The starting design was a 121-residue nanobody modelled against a DUF695 domain-containing protein from Kingella, with its three CDR loops resting mainly on the target's strands and nearby loops.

Starting design: DVQLQESGGGSVQAGGSLTLSCTASGLVYNILIMGWYRQAPGKERELIATIVGRTIAVYKDSVQGRFIITRDNTGDNTKSTVTLQMNRLKPEDTAVYYCNTFGPRKHSETWGQGTRVTVSS

Target: MRQKYPFFYLSTQTRDIRISVEPDRSPLDYFALEDIVARLYENGEDFVVLGYIPSAKYAQNHHYIQTTLEDDGNPQSRYLLETRIWEQNGDFKHYRTFAEFRPLMAEFKRFAELKTPTDLTQWEDVTAEFAD

Co-folded model of the target and the binder:
């Protein structure tokens, strides 16, 4: 079957969901993302990744946003929030911050709308941690 | 961090099949983007197949329908084996094939050492 692009995906420890881009529907409408993220510790999930793949060329190097708990044994932990952002010159950069739940969910929503993170200049640029 | 063990490869006649395998170990997360690049002499390395998570396979058009990438989910969460089944091989598939991993908490990409595939006419 010929693959359709672009698409979003959601990946967790237990789920992989491919979501076609629809003009009038957010990929977040396909799953209860807030519940998944709010209950990471309780659900035994280590992470949530929302990614965007525009074509086969970028299947391994694509735009995504992800979260894990800062302290995976603590249900009151802050969230570690990371994103890989495509630049127009063909390079990717990685940014990292910590967030409380509501700001975190707002950033996932911005990603689903293909918007840059809020106040990205205040995030730590961690690109060198991912470079070869 | 992550270690890759590649296997498979070799020489076949055009129309033949080969299977490449790549086992990643030391992984602590289930989301692991694994894939295969290849590099023919005098050409740039090109991405040909990727598996995102456990089930989302993506192919370059030139191998779509001939190559099949799968992930073996029978191991524990600390090992992942990705297999590239290469069918209906053509002389232009002759290259060194590299397994590559990329994950959301990796500090660097991990590359295999390369596996030579030769397809004779």

With each chain numbered sequentially rather than by an antibody scheme, CDR2 lay across target Phe7, Tyr9 and Asp16, CDR1 met target Phe47 and Val49, and CDR3 reached target Tyr64, Gln66 and Arg84. Several binder residues surrounded target Gln60. All structures and binding effects here were predicted by a model, and experiments might show something different.

The first variant, p.Ile31Phe, replaced a CDR1 residue that rested against target Phe47 and Val49. Computed binding went up, and this became the baseline. Phe31 had no consistent partner in this model, so the contacts did not explain the gain.

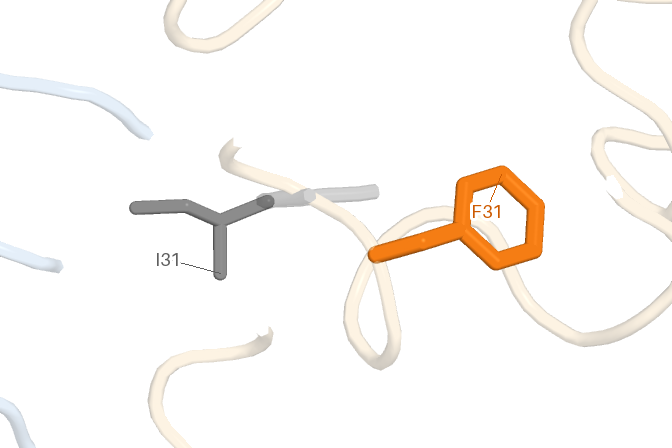
The p.Ile31Phe site, with the old side chain (gray) overlaid on the new (orange); target residues, otherwise blue, were too distant to draw. Each close-up shows one of several predicted models, with close polar atoms joined by dashes; the text goes by what most predictions agree on, which may be fewer bonds.

In p.Val52Met/p.Arg105Lys, the original valine touched target Tyr9, while the arginine only skirted target Glu82, Phe130 and their surroundings. The variant ranked worse and was dropped. Met52 additionally reached target Ile53 and His62, but binder Phe102 lost target Arg84. Methionine may have fitted awkwardly, though neither change was tested alone.

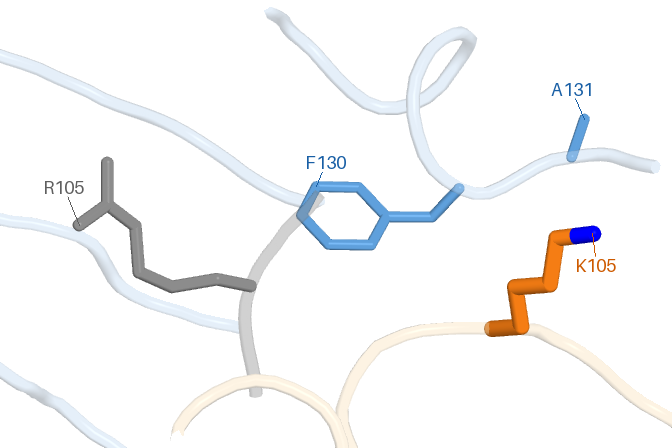
Overlay of p.Arg105Lys near target Phe130 and Ala131.

The variant p.Tyr29Phe/p.Ile56Leu/p.Tyr59Phe altered CDR1 and CDR2. Binder Tyr29 had touched target Phe47 and hydrogen-bonded to target Gln66, binder Ile56 had covered target Phe7, Tyr9 and Asp16, and binder Tyr59 had a backbone hydrogen bond to target Gln3. Predicted affinity decreased sharply, and the baseline stood. No reliable pose emerged, leaving the cause uncertain.

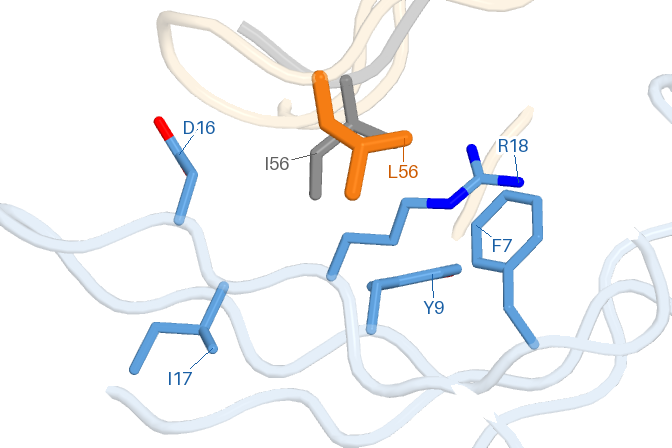
The p.Ile56Leu site with target Phe7, Tyr9 and Asp16.

Next came p.Tyr59Phe alone, at the residue whose backbone bonded to target Gln3. It was predicted to be about neutral and was not kept. The bond survived, needing no hydroxyl, which suggested that the preceding loss involved position 29, position 56 or the combination.

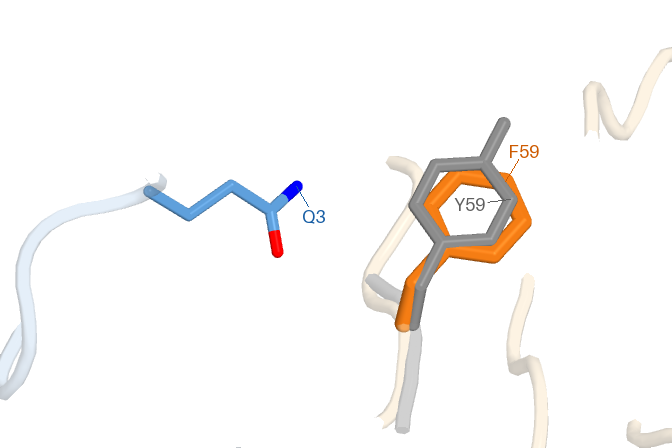
The p.Tyr59Phe site beside target Gln3.

With p.Thr50Gly/p.Arg54Tyr, the binder exchanged a threonine that touched target Ala59 and hydrogen-bonded to target Gln60, and an arginine whose backbone bonded to target Asp16. The predicted effect was strongly negative, and both changes were discarded. The complex could not be modelled with confidence; losing either the hydroxyl or the positive charge might have mattered.

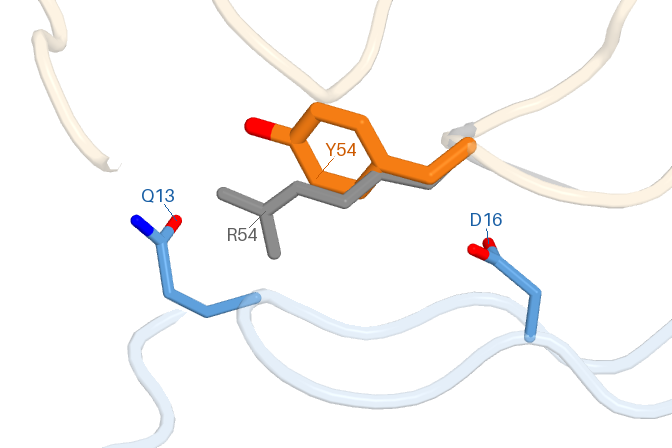
The p.Arg54Tyr change placed on the earlier pose, with target Gln13 and Asp16.

The change p.Val52Phe put a ring where valine had met target Tyr9. It ranked worse, so valine stayed. Phe52 added target Ile53, Ala59 and His62, while binder Ile33 came away from target Gln60. The ring's bulk may have disturbed its neighbours more than the extra contacts repaid.

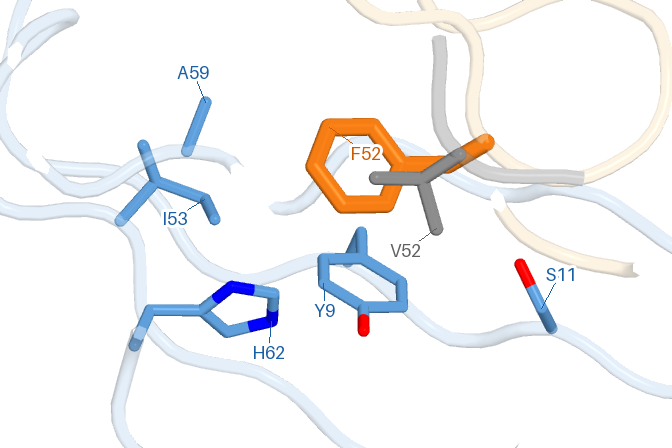
The p.Val52Phe site among target Tyr9, Ile53, Ala59 and His62.

In p.Arg54Gln, a neutral amide replaced the arginine that bonded through its backbone to target Asp16. Computed binding went down steeply, and arginine was retained. The backbone bond persisted, although binder Leu47 lost target Gln60. A positive charge near the acidic aspartate may have helped even without a steady salt bridge.

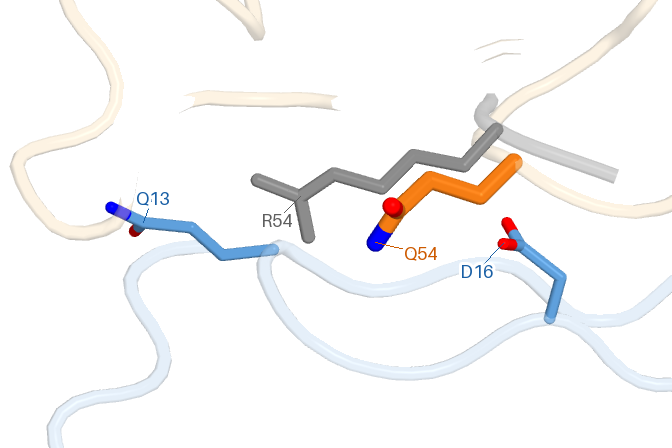
The p.Arg54Gln site with target Gln13 and Asp16.

The variant p.Gly53Ala/p.Val58Asn/p.Gly103Tyr replaced two glycines at the fringe of the interface and a valine nestled among target Tyr5, Phe7, Ala56 and Ala59. It was predicted to be highly deleterious and was set aside. There was no trustworthy pose to inspect. A polar asparagine plausibly suited that hydrophobic patch poorly, but the other changes could have contributed.

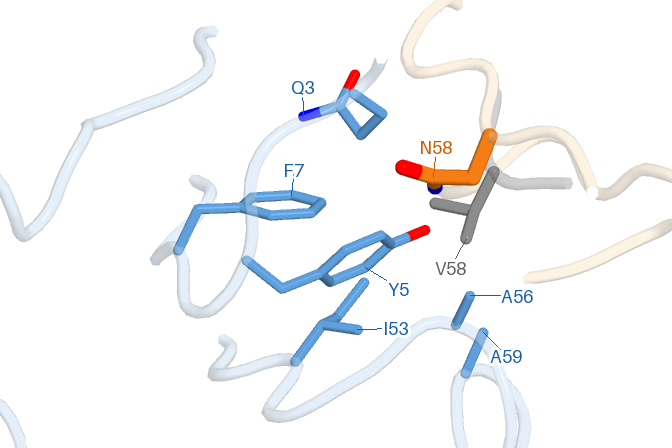
The p.Val58Asn site among target Tyr5, Phe7, Ala56 and Ala59.

In p.Met34Gln/p.Thr50Asn/p.His107Trp, the outgoing threonine hydrogen-bonded to target Gln60, the methionine grazed that same residue, and the histidine brushed target Glu129 and Phe130. This variant ranked far worse and went no further. Trp107 settled against target Glu129 and Phe130, but Asn50 scarcely reached target Gln60, binder Ile33 lost it, and Gln34 had no stable partner. A loosened hold on the target's glutamine was one possible cause.

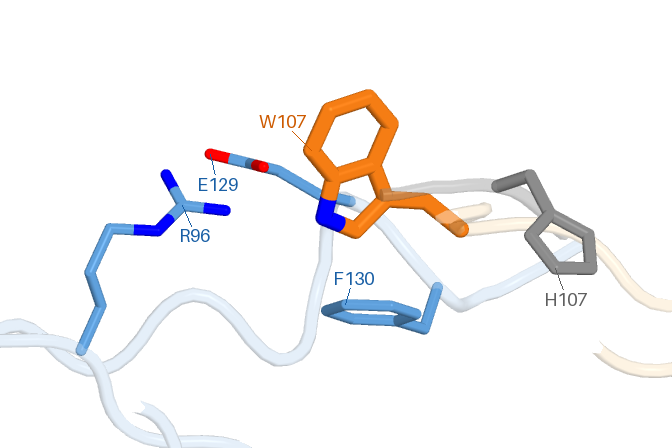
The p.His107Trp site with target Arg96, Glu129 and Phe130.

The change p.Ile33Leu moved the branch point of a side chain lying against target Gln60. Predicted affinity decreased, leaving the baseline as it was. Leu33 touched target His62 instead, and binder Ile56 lost target Tyr9. Since the two residues are isomers, shape seemed to matter here beyond hydrophobicity.

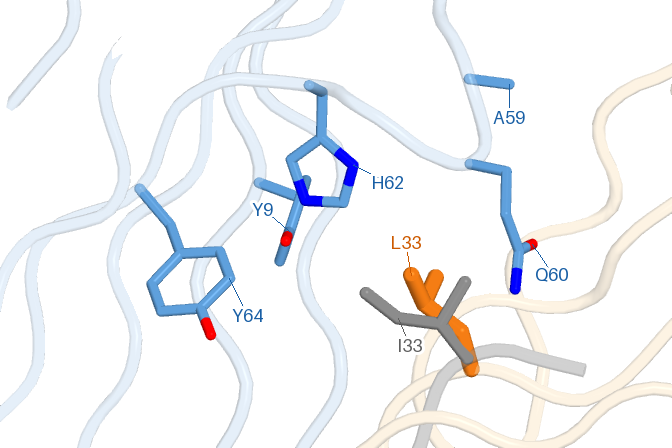
The p.Ile33Leu site near target Tyr9, Gln60 and His62.

Before p.Ala57Ser/p.Phe102Glu/p.Arg105Met, the alanine's backbone bonded to target Gln3, the phenylalanine leaned on target Tyr64 and Arg84, and the arginine made only glancing contacts. The predicted effect was positive, and all three changes entered the baseline. Glu102 formed a salt bridge with target Arg84 and touched target Trp86, Ser57 kept the backbone bond, and Met105 grazed target Phe130. Binder Asp61 also regained a salt bridge with target Arg2. Better charge pairing was a likely reason, although no change was isolated.

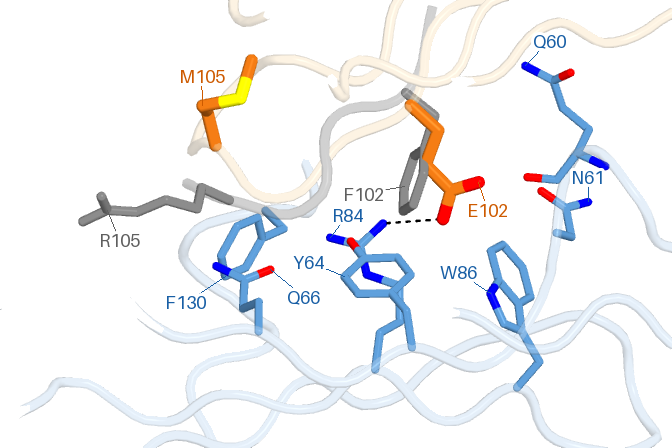
The p.Phe102Glu/p.Arg105Met sites with target Tyr64, Arg84, Trp86 and Phe130.

The variant p.Ser57Ala/p.Pro104Phe reverted the serine, whose backbone bonded to target Gln3, and replaced a proline resting on target Tyr64. Computed binding went down, and neither change was kept. Phe104 reached target Phe47, Val49 and Gln66, and the Ala57 backbone bonded to target Arg18, while bonds to target Met1 and Gln3 disappeared. Proline's rigidity may have helped shape CDR3, but the reversion could also have been responsible.

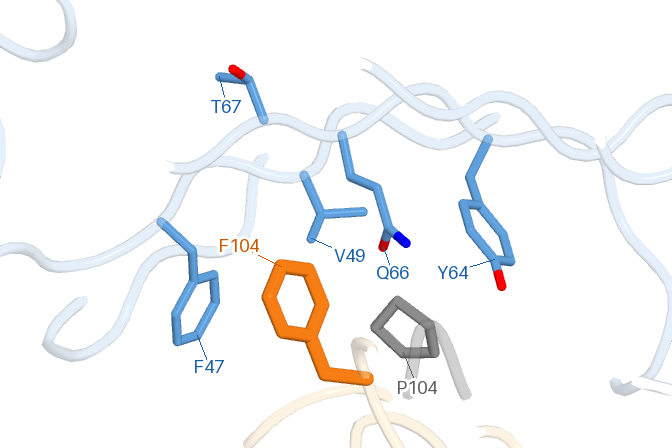
The p.Pro104Phe site with target Phe47, Val49, Tyr64 and Gln66.

In p.Phe31Leu/p.Gly35Leu/p.Lys106Arg, the phenylalanine had lacked a steady partner, the glycine had just reached target Gln60, and the lysine had lain against target Glu129. The variant ranked far worse and was rejected. None of the new residues engaged the target consistently, and binder Ile33, Tyr37 and Thr50 each lost an interaction with target Gln60. Leucine at position 35 may have taken up room that the glutamine needed.

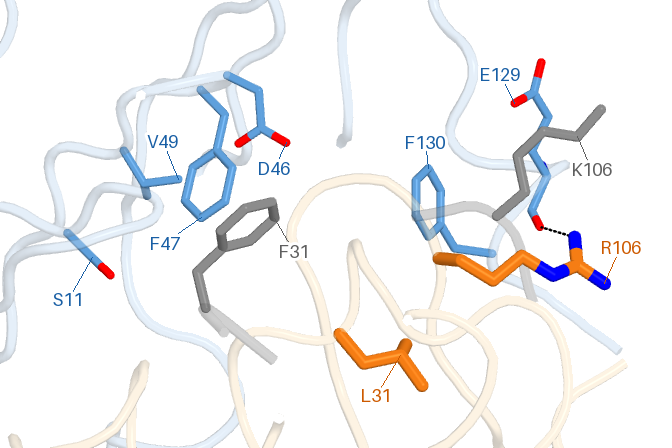
Overlay of p.Phe31Leu/p.Lys106Arg with target Phe47, Val49, Glu129 and Phe130.

The pair p.Val52Ile/p.Gly103Val enlarged the valine on target Tyr9 and a glycine whose backbone bonded to target Arg84. Predicted affinity increased, and both were carried forward. Ile52 touched target Tyr9, Ile53 and His62, whereas Val103 made no lasting contact. Binder Phe31 now met target Tyr9 and Ser11, and the backbone of binder Gly35 bonded to target Gln60. Methionine and phenylalanine had reached the same patch from position 52, so isoleucine's compact, beta-branched shape may have made the difference, unless Val103 helped indirectly.

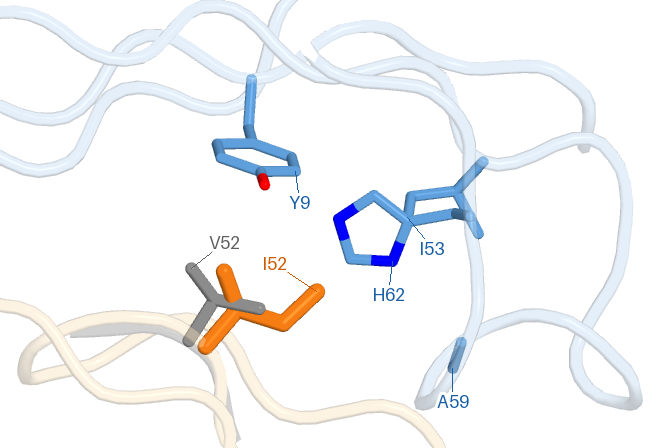
The p.Val52Ile site among target Tyr9, Ile53, Ala59 and His62.

The variant p.Asn30Ser/p.Thr55Tyr/p.Ile56Trp replaced an asparagine touching target Gln13, a threonine hydrogen-bonded to target Asp16, and the isoleucine over target Phe7, Tyr9 and Asp16. It was predicted to be strongly deleterious, so the baseline held. The pose shifted: Ser30 bonded to the backbone of target Gln13, Tyr55 hardly reached target Asp16, and Trp56 lay against target Arg18. Binder Ile33 and Gly35 lost their bonds to target Gln60. The two aromatics were probably too large for this stretch of CDR2.

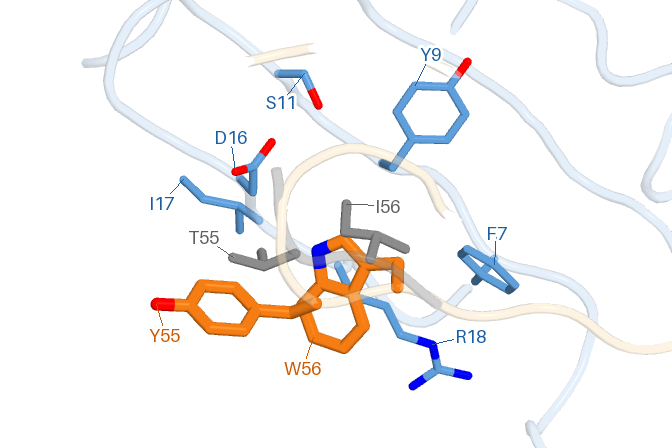
The p.Thr55Tyr/p.Ile56Trp sites with target Phe7, Tyr9, Asp16 and Arg18.

The change p.Phe31Gly removed a ring that by now sat among target Tyr9, Ser11, Phe47 and Val49. Computed binding went down markedly, and phenylalanine stayed. Gly31 only brushed target Phe47, and binder Asn100 lost its backbone bond to target Gln60. Glycine probably left the hydrophobic patch uncovered and made CDR1 more flexible.

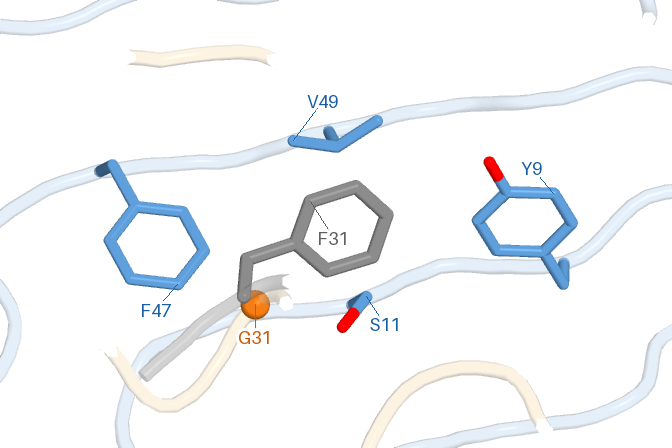
The p.Phe31Gly site with target Tyr9, Ser11, Phe47 and Val49.

The best design carried p.Ile31Phe/p.Val52Ile/p.Ala57Ser/p.Phe102Glu/p.Gly103Val/p.Arg105Met. It ranked far better than the start, and its interface was predicted with confidence.

Final design: DVQLQESGGGSVQAGGSLTLSCTASGLVYNFLIMGWYRQAPGKERELIATIIGRTISVYKDSVQGRFIITRDNTGDNTKSTVTLQMNRLKPEDTAVYYCNTEVPMKHSETWGQGTRVTVSS

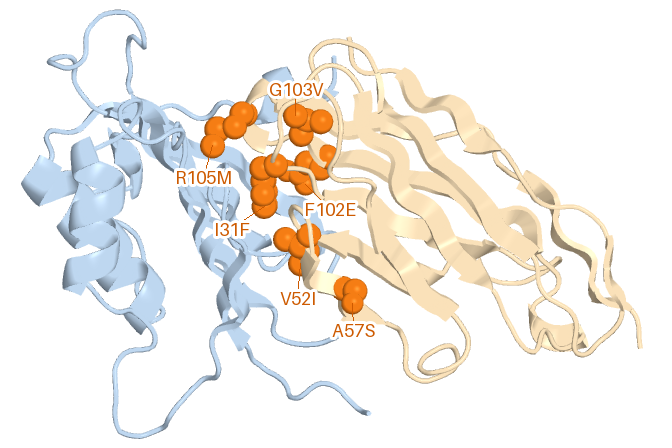
The whole final complex, with the target pale blue, the binder pale orange and the side chains that differ from the start as orange spheres.

Overall, the predictions favored closely fitted hydrophobic side chains over the target's strands: phenylalanine at binder position 31 and beta-branched residues at 52, 56 and 58. They also favored enclosing target Gln60 with binder Ile33, Gly35, Tyr37, Leu47, Thr50 and Asn100. The preferred charges complemented the target, with binder Arg54 near target Asp16 and binder Glu102 paired with target Arg84, while binder Thr55 supplied hydrogen bonding to the same aspartate.

Single changes argued against glycine at binder position 31, leucine at 33, phenylalanine at 52 and glutamine at 54. Combined changes suggested, less firmly, avoiding bulk at 35, 55 and 56, polarity at 58, and replacement of binder Thr50 or Pro104. Extra contacts did not by themselves raise predicted affinity, and variants that loosened the hold on target Gln60 repeatedly ranked worse.